Comparing antibody variants against an AsnC-like helix-turn-helix protein

The site on this AsnC-like helix-turn-helix protein poses a problem of mixed chemistry. Its helices and loops put alanines and other nonpolar residues among arginines, glutamates and neutral polar groups. A binder has to cover the greasy parts without stripping water from polar groups it cannot pair with.

Target sequence: MVHAYILVQTEVGRISTVASAIAEIPGVVSAEEAIGPYDVIVRAQAPDMDELGRLVIAQVQAVEGITRTLTCSVVSV

Starting antibody Fv: VH: QVQLVQSGAEVKKPGASVKVSCKAFGYILKKKFIHWVRQAPGQGLEWVGWIDPFDGKTNYAQKFQGRVTMTRDTSISTAYMELSRLRSDDTAVYYCARSISPRTELAIWGQGTMVTVSS VL: DIQMTQSPSSVSASVGDRVTIACRASESIDLWLNWYQQRPGKAPQLLIYAANGLQSGVPSRFSGSGSGTDFTLTINSLQPEDFATYYCQQSESSRATFGGGTKLEIK

A model of the two together, with the target as the first chain:
Amino acid sequence: MVHAYILVQTEVGRISTVASAIAEIPGVVSAEEAIGPYDVIVRAQAPDMDELGRLVIAQVQAVEGITRTLTCSVVSV
Amino acid sequence: QVQLVQSGAEVKKPGASVKVSCKAFGYILKKKFIHWVRQAPGQGLEWVGWIDPFDGKTNYAQKFQGRVTMTRDTSISTAYMELSRLRSDDTAVYYCARSISPRTELAIWGQGTMVTVSS
Amino acid sequence: DIQMTQSPSSVSASVGDRVTIACRASESIDLWLNWYQQRPGKAPQLLIYAANGLQSGVPSRFSGSGSGTDFTLTINSLQPEDFATYYCQQSESSRATFGGGTKLEIK
Repeated sequence: MVHAYILVQTEVGRISTVASAIAEIPGVVSAEEAIGPYDVIVRAQAPDMDELGRLVIAQVQAVEGITRTLTCSVVSV
Repeated sequence: QVQLVQSGAEVKKPGASVKVSCKAFGYILKKKFIHWVRQAPGQGLEWVGWIDPFDGKTNYAQKFQGRVTMTRDTSISTAYMELSRLRSDDTAVYYCARSISPRTELAIWGQGTMVTVSS
Repeated sequence: DIQMTQSPSSVSASVGDRVTIACRASESIDLWLNWYQQRPGKAPQLLIYAANGLQSGVPSRFSGSGSGTDFTLTINSLQPEDFATYYCQQSESSRATFGGGTKLEIK
């Protein structure tokens, strides 16, 4: 399993709908509305980095109302 | 359980209109896209269009521009597709289906509504 | 609009066989290709999303591959319940389109 956080900015008025849409994407653990420079904080996981990028991150980025995403891959020590 | 339940079969004459309903259960309608897909007897699937129930924005297949209207009533969790100036080749099963966004898969489908257009 | 060409239009096969169904897009759709199964008299059901993602509850004998313009659905070790019609669908553009379908029949 690999893990990532995806920080999401949304169009004005779309935070709730974007968070709801992201929460139902396969591989998303949680999608929480946030106060700060980003509007939704997404925790995601997948079997490997290829699947994380192709199946999870790409589907998050396709959600209507997103203006920017920033992906932070979790490093296991 | 997420479910889409459609209105019953319709029989119409050429030139009439039909309005099919699609009621959503188990989720908040305005948070997901609704697509309409039809299938003529013995034929393949044909995409009609989608509606974003959040703001009512629609996108229709070119073939249906000017004849189809998709609407929703979020207070009763229901999406609608109205097809006007019906022809015999509009005879088909009409499905509603849900996606998270326009670019994602249709994971949840209604049971279908048969619309028959005959003189 | 993006055209989806499915082949073959029908295939006869036996239980236990491996079957491969092809789908070609008229232009690149990246990974935005979905596969559906439709049994007679029933609504379609999602099998594969985003080219190779297996939908929850779908048996592992189903797999998808490809990207860009050329995609395949593979069914390993056919079961009696797999005899149905299969459709590919692109969702890359704002106007989705389906392939013509592939009818899988018992030999």

All structures and binding effects here come from computed predictions, not measurements. Numbering is sequential along each chain, with antibody residues marked heavy or light. The starting design, which has no reliably modelled binding position, is the first running best.

1. In this model, heavy R103Q + light W32R appears to leave the binder worse at binding the target. The swaps remove a positive charge from CDR-H3 and put one in place of a large aromatic in CDR-L1. Neither design can be placed confidently on the target, so contacts cannot explain the loss or assign it to either swap. The start remains the running best.

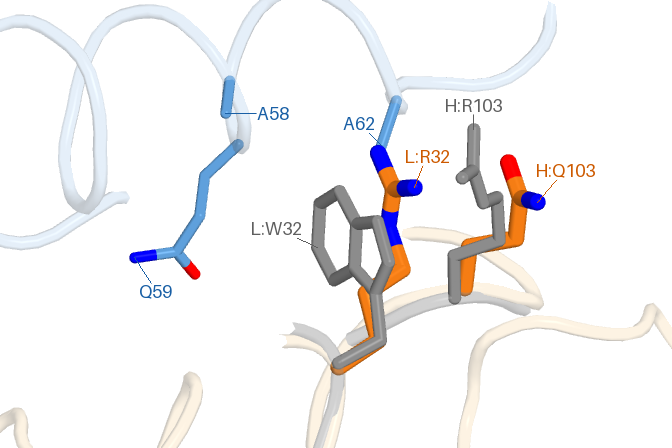
Heavy R103Q and light W32R near target A58, Q59 and A62, with old side chains in gray, new ones in orange and target residues in blue. Throughout, dashed lines are the polar contacts of just the one model drawn; the text goes by what most predictions agree on, which may be fewer bonds.

2. The CDR-H2 swap heavy D55Q is predicted to weaken binding to the target. A short, negatively charged side chain becomes a longer, neutral amide. Charge or length could matter, but with both poses uncertain there is no interaction to point to. Heavy D55 stays.

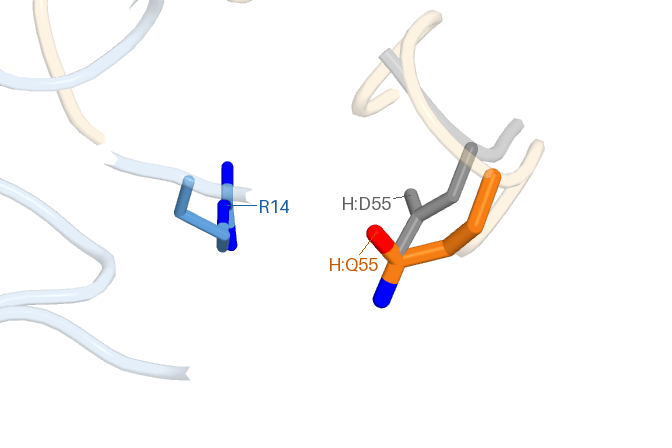
Heavy D55Q beside target R14.

3. Against the running best, heavy K31H + light L31Y likely wins on binding. The complex now has a credible pose. Heavy H31, in CDR-H1, rests against target T17 and S20 and hydrogen bonds to that serine, while light Y31, in CDR-L1, lies against target R54 and A58. Flat rings bearing polar groups plausibly suit these partly polar helical surfaces, though the credit cannot be divided. Both swaps carry forward.

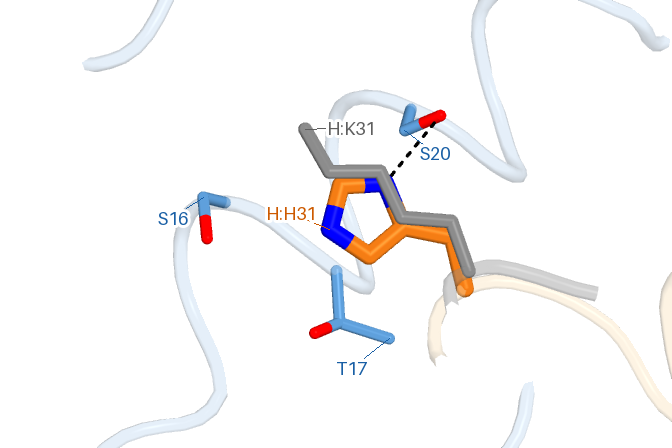
Heavy K31H with target S16, T17 and S20.

4. In terms of binding, heavy H31L + heavy D55E presumably makes the binder inferior to the running best. Leucine cannot supply the histidine's hydrogen bond to target S20, whereas heavy D55 has no consistent contact to lose. That makes the histidine swap a reasonable suspect, but the mutant's pose is uncertain and the longer glutamate may contribute. Neither swap is kept.

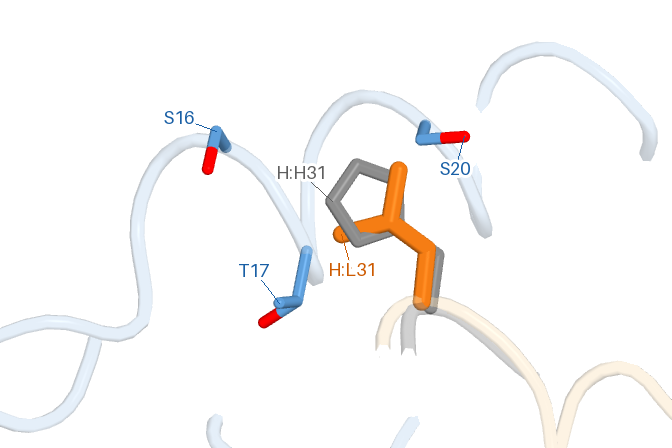
Heavy H31L with target S16, T17 and S20.

5. Heavy K32F appears, in the model, to leave the binder better at binding the target. The CDR-H1 lysine has a hydrogen bond to target S20 and a salt bridge to target E24. Phenylalanine gives up both but stays against target A21 and E24, and heavy T104 gains contact with target Q59. A ring may cover this patch without the cost of dehydrating a charge, which a salt bridge does not always repay. This mutant becomes the running best.

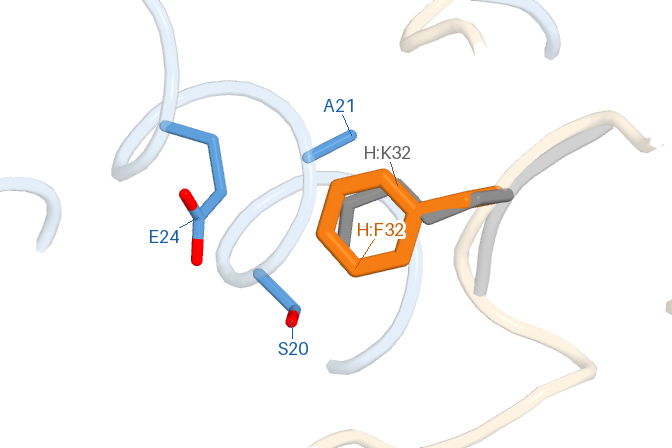
Heavy K32F beside target S20, A21 and E24.

6. Heavy F54S, in CDR-H2, greatly weakens predicted binding. The phenylalanine lies against target R14 and T17, while serine only grazes the arginine. Arginine and threonine both offer surface that a ring can cover despite their polarity, and serine is probably too small to do that job. Heavy F54 stays.

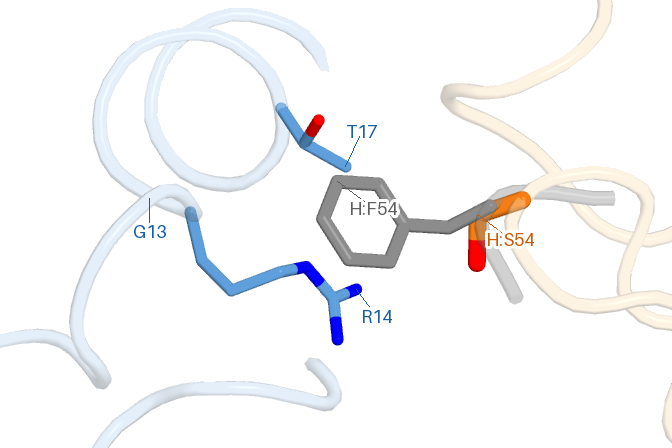
Heavy F54S near target G13, R14 and T17.

7. Against the running best, heavy F32I + heavy S101N likely loses on binding by a wide margin. One swap replaces the ring over target A21 and E24 with a branched chain. The other enlarges the CDR-H3 serine that hydrogen bonds to the backbone of target A62. Either could spoil the fit, and the mutant has no dependable pose to inspect. Both are dropped.

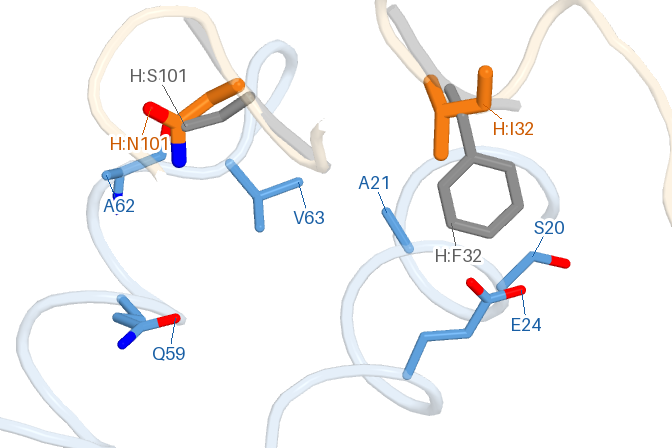
Heavy F32I and heavy S101N with target S20, A21, E24, Q59, A62 and V63.

8. For binding, heavy I100N presumably makes the binder far inferior to the running best. This CDR-H3 isoleucine nestles against target A21, E24 and I25, and with asparagine the antibody no longer has a clear placement. The side chains are broadly similar in size, which suggests that the trouble is putting an amide on a largely nonpolar patch. Isoleucine stays.

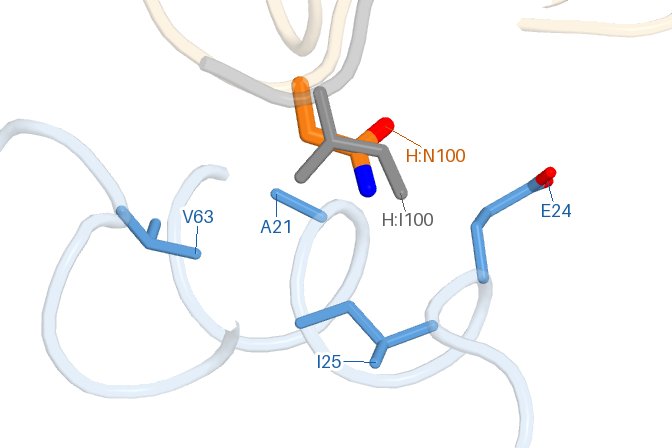
Heavy I100N among target A21, E24, I25 and V63.

9. In this model, heavy S101R + light Y31S appears to leave the binder much worse at binding. A long, charged chain replaces the serine bonded to the backbone of target A62, and the light chain loses its ring against target R54. Crowding at one spot and lost coverage at the other are both plausible, but the new pose is too uncertain to say. Neither swap carries forward.

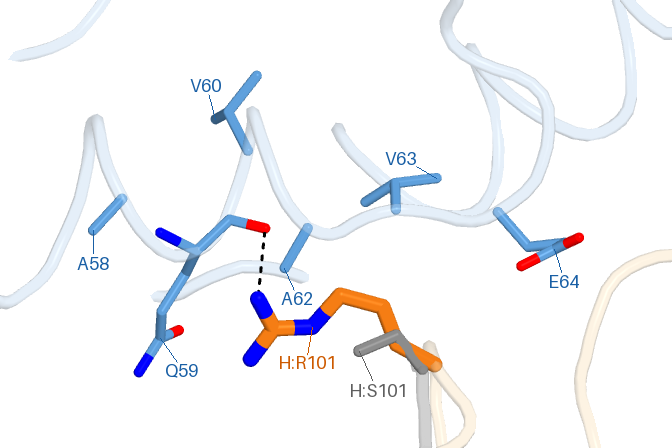
Heavy S101R with target A58, Q59, V60, A62, V63 and E64.

10. The CDR-L1 swap light W32F is computed to weaken binding. Tryptophan covers target A58 and Q59, whereas phenylalanine makes no lasting contact. Heavy T104 also leaves target Q59, and a new salt bridge from heavy D55 to target R14 evidently does not compensate. The position seems to need the reach of the larger ring system, so tryptophan stays.

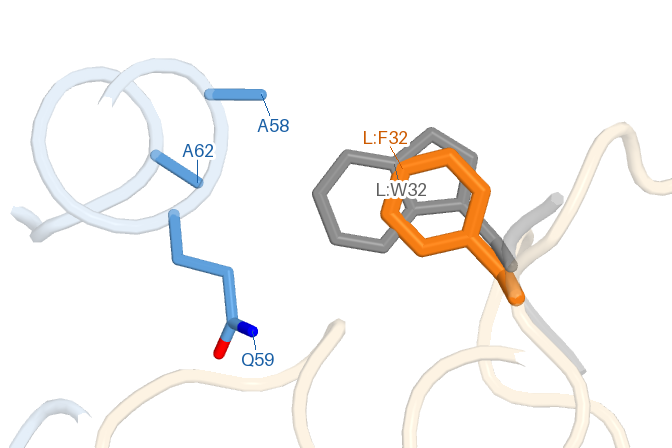
Light W32F near target A58, Q59 and A62.

11. Heavy F54L + heavy S101R likely loses heavily to the running best on binding. Leucine remains hydrophobic but lacks the flat face that meets target R14 and T17, and arginine again replaces the serine bonded to target A62. No reliable pose emerges. Both mutants containing this arginine fare very poorly, which casts suspicion on it, although neither isolates it. The pair is dropped.

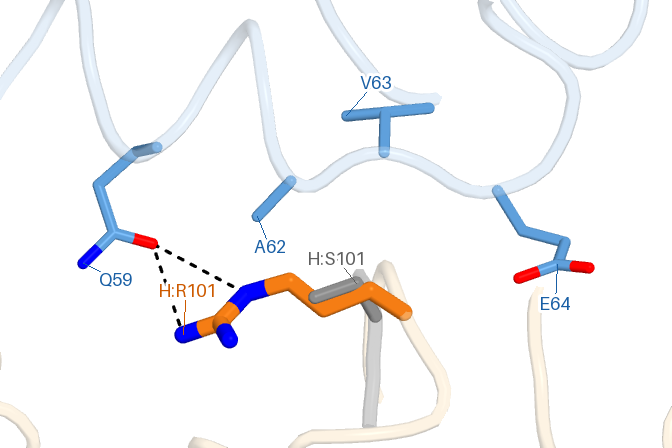
Heavy S101R beside target Q59, A62, V63 and E64.

12. In terms of binding, heavy I100F presumably makes the binder inferior to the running best. The ring keeps target A21 and I25 but trades E24 for V63. Elsewhere, heavy D55 gains a salt bridge to target R14, heavy S101 meets target V63, and heavy E105 hydrogen bonds to target Q59. Packing is lost between heavy F54 and target T17, heavy T104 and target Q59, and light W32 and target A58. The extra bulk may shift the interface at a net cost, though a smaller one than with asparagine. Isoleucine stays.

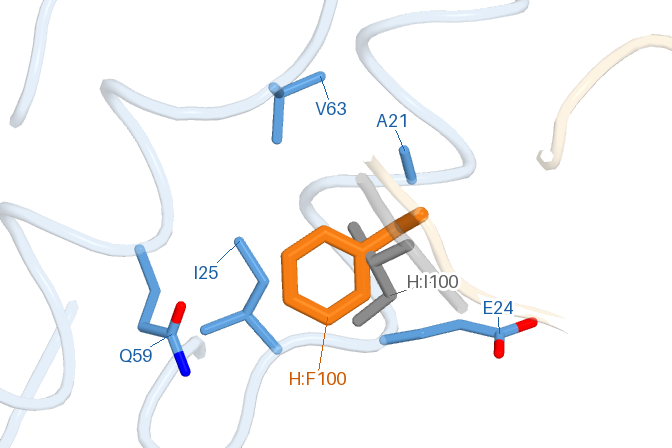
Heavy I100F among target A21, E24, I25, Q59 and V63.

13. In the model, heavy S101P appears to leave the binder far worse at binding. Proline has neither a hydroxyl nor a backbone NH to offer the backbone of target A62, and its ring restricts the loop's shape. Either effect could be responsible, since the mutant cannot be placed with confidence. Serine is retained.

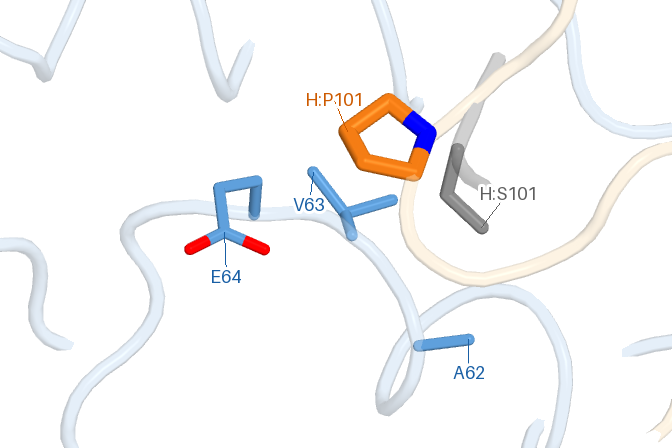
Heavy S101P laid onto the earlier design's pose, with target A62, V63 and E64.

14. At the same position, heavy S101V sharply weakens predicted binding. Valine puts a branched hydrocarbon where serine hydrogen bonds to target A62, and the pose again becomes uncertain. Together with proline and the paired asparagine and arginine swaps, this suggests that the position needs both small size and hydrogen bonding. The running best is unchanged.

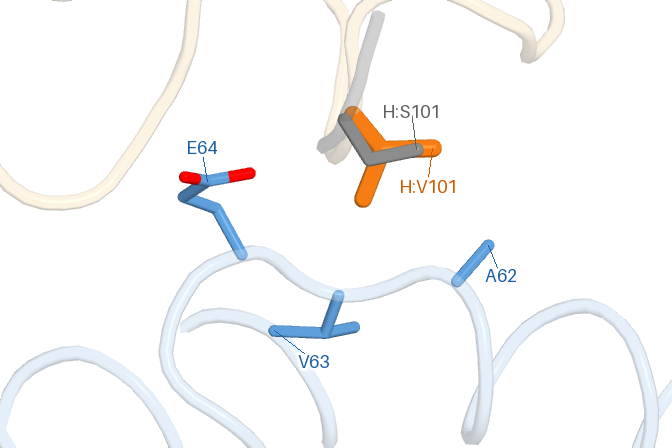
Heavy S101V near target A62, V63 and E64.

15. Against the running best, heavy K30E likely loses on binding. This CDR-H1 residue only brushes target T17, whether it is lysine or glutamate, so direct contacts do not explain the result. A longer-range effect of reversing the charge is possible. Lysine stays.

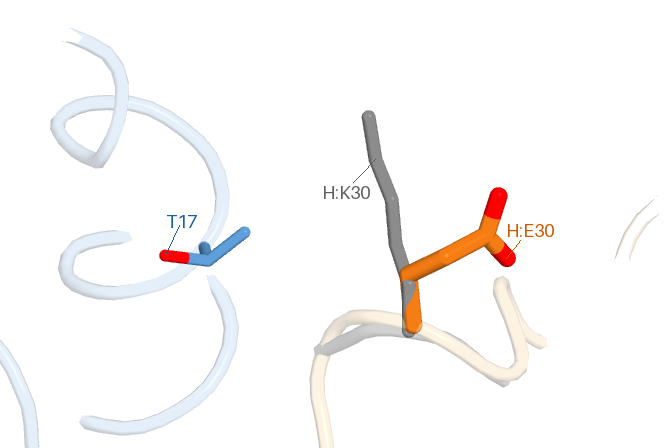
Heavy K30E beside target T17.

16. For binding the target, heavy E105Q presumably makes the binder superior to the running best. The CDR-H3 glutamate merely skims target P26 and Q59, while glutamine forms a hydrogen bond to Q59. The amide keeps nearly the same shape, adds a hydrogen bond donor and probably costs less to take out of water than a carboxylate. This swap carries forward.

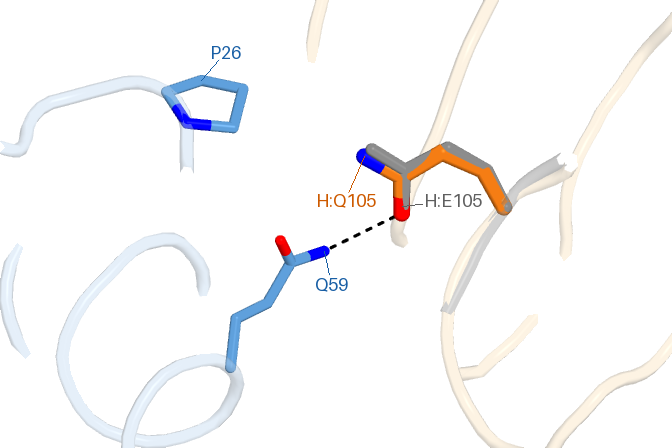
Heavy E105Q with target P26 and Q59.

17. In this model, heavy H31N + heavy F54Q appears to leave the binder worse at binding. Asparagine still lies against target T17 and S20 but lacks the histidine's hydrogen bond. Glutamine makes only glancing contact with target T17, where the ring covers both R14 and T17, and heavy D52 loses its salt bridge to target R14. The ring may help position that arginine, but either swap could contribute to the loss. Neither is kept.

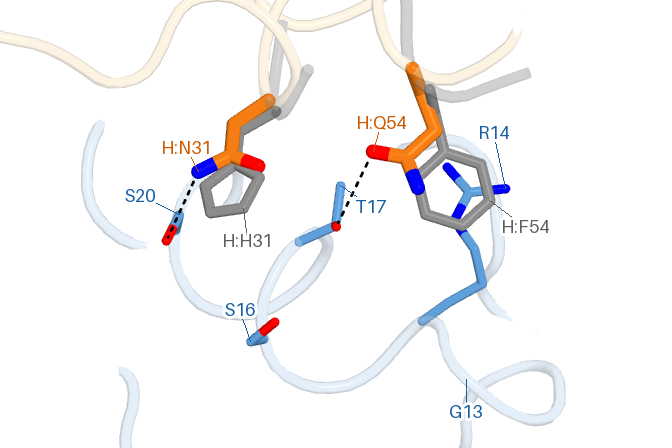
Heavy H31N and heavy F54Q with target G13, R14, S16, T17 and S20.

18. The CDR-L2 swap light A50L leaves predicted binding about as it is. Alanine hardly reaches target R54, L55 and Q59. Leucine settles against the latter two and makes a backbone hydrogen bond with R54, while heavy S101 gains packing against target A62. However, heavy Q105 loses its hydrogen bond to target Q59, so the gains and the loss may cancel. Alanine stays.

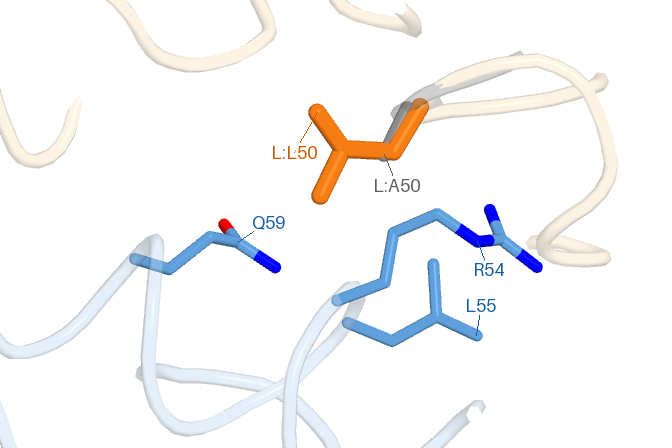
Light A50L near target R54, L55 and Q59.

The best design overall is mutant 16, carrying heavy K31H + heavy K32F + heavy E105Q + light L31Y. It is predicted to bind far better than the start, with moderate confidence in the modelled interface.

Final sequence: VH: QVQLVQSGAEVKKPGASVKVSCKAFGYILKHFFIHWVRQAPGQGLEWVGWIDPFDGKTNYAQKFQGRVTMTRDTSISTAYMELSRLRSDDTAVYYCARSISPRTQLAIWGQGTMVTVSS VL: DIQMTQSPSSVSASVGDRVTIACRASESIDYWLNWYQQRPGKAPQLLIYAANGLQSGVPSRFSGSGSGTDFTLTINSLQPEDFATYYCQQSESSRATFGGGTKLEIK

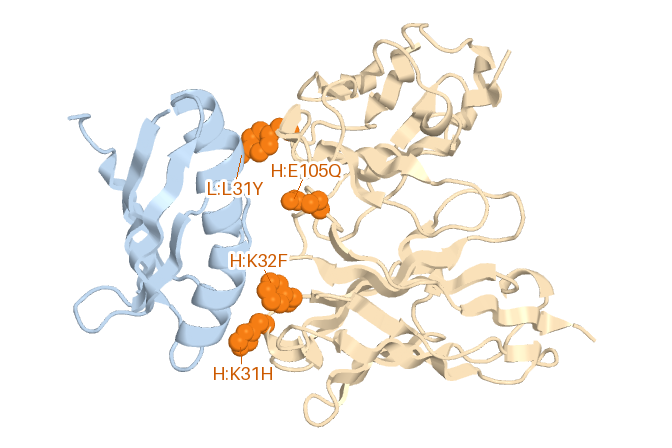
The whole final complex, with the target in pale blue, the binder in pale orange and side chains that differ from the start as orange spheres.

For this target, the predictions favor rings over the helical surfaces: heavy H31 on target T17 and S20, heavy F32 on target A21 and E24, and heavy F54 on target T17 and the loop residue R14. Light Y31 covers target R54 and A58, with the large ring of light W32 also on that alanine. The gain from heavy H31 and light Y31 is shown only as a pair. In CDR-H3, the favored side chains are a medium-sized hydrophobe at heavy 100, serine at heavy 101 for the backbone of target A62, and a neutral amide at heavy 105 for target Q59.

The modelled interface also has salt bridges from heavy D52 to target R14 and from heavy R98 to target E24. Heavy F33, heavy T104 and framework residue light Y49 rest on target E64, Q59 and P26 respectively, and light N52 hydrogen bonds to target R54. These binder positions are not varied, so their preferences remain open.

The predictions argue against shrinking the rings at heavy 54 or light 32, making heavy 100 polar or bulkier, replacing heavy S101, or reversing the charge at heavy 30. They also favor judging each swap across the whole interface, because a contact gained in one loop can come with a loss in another.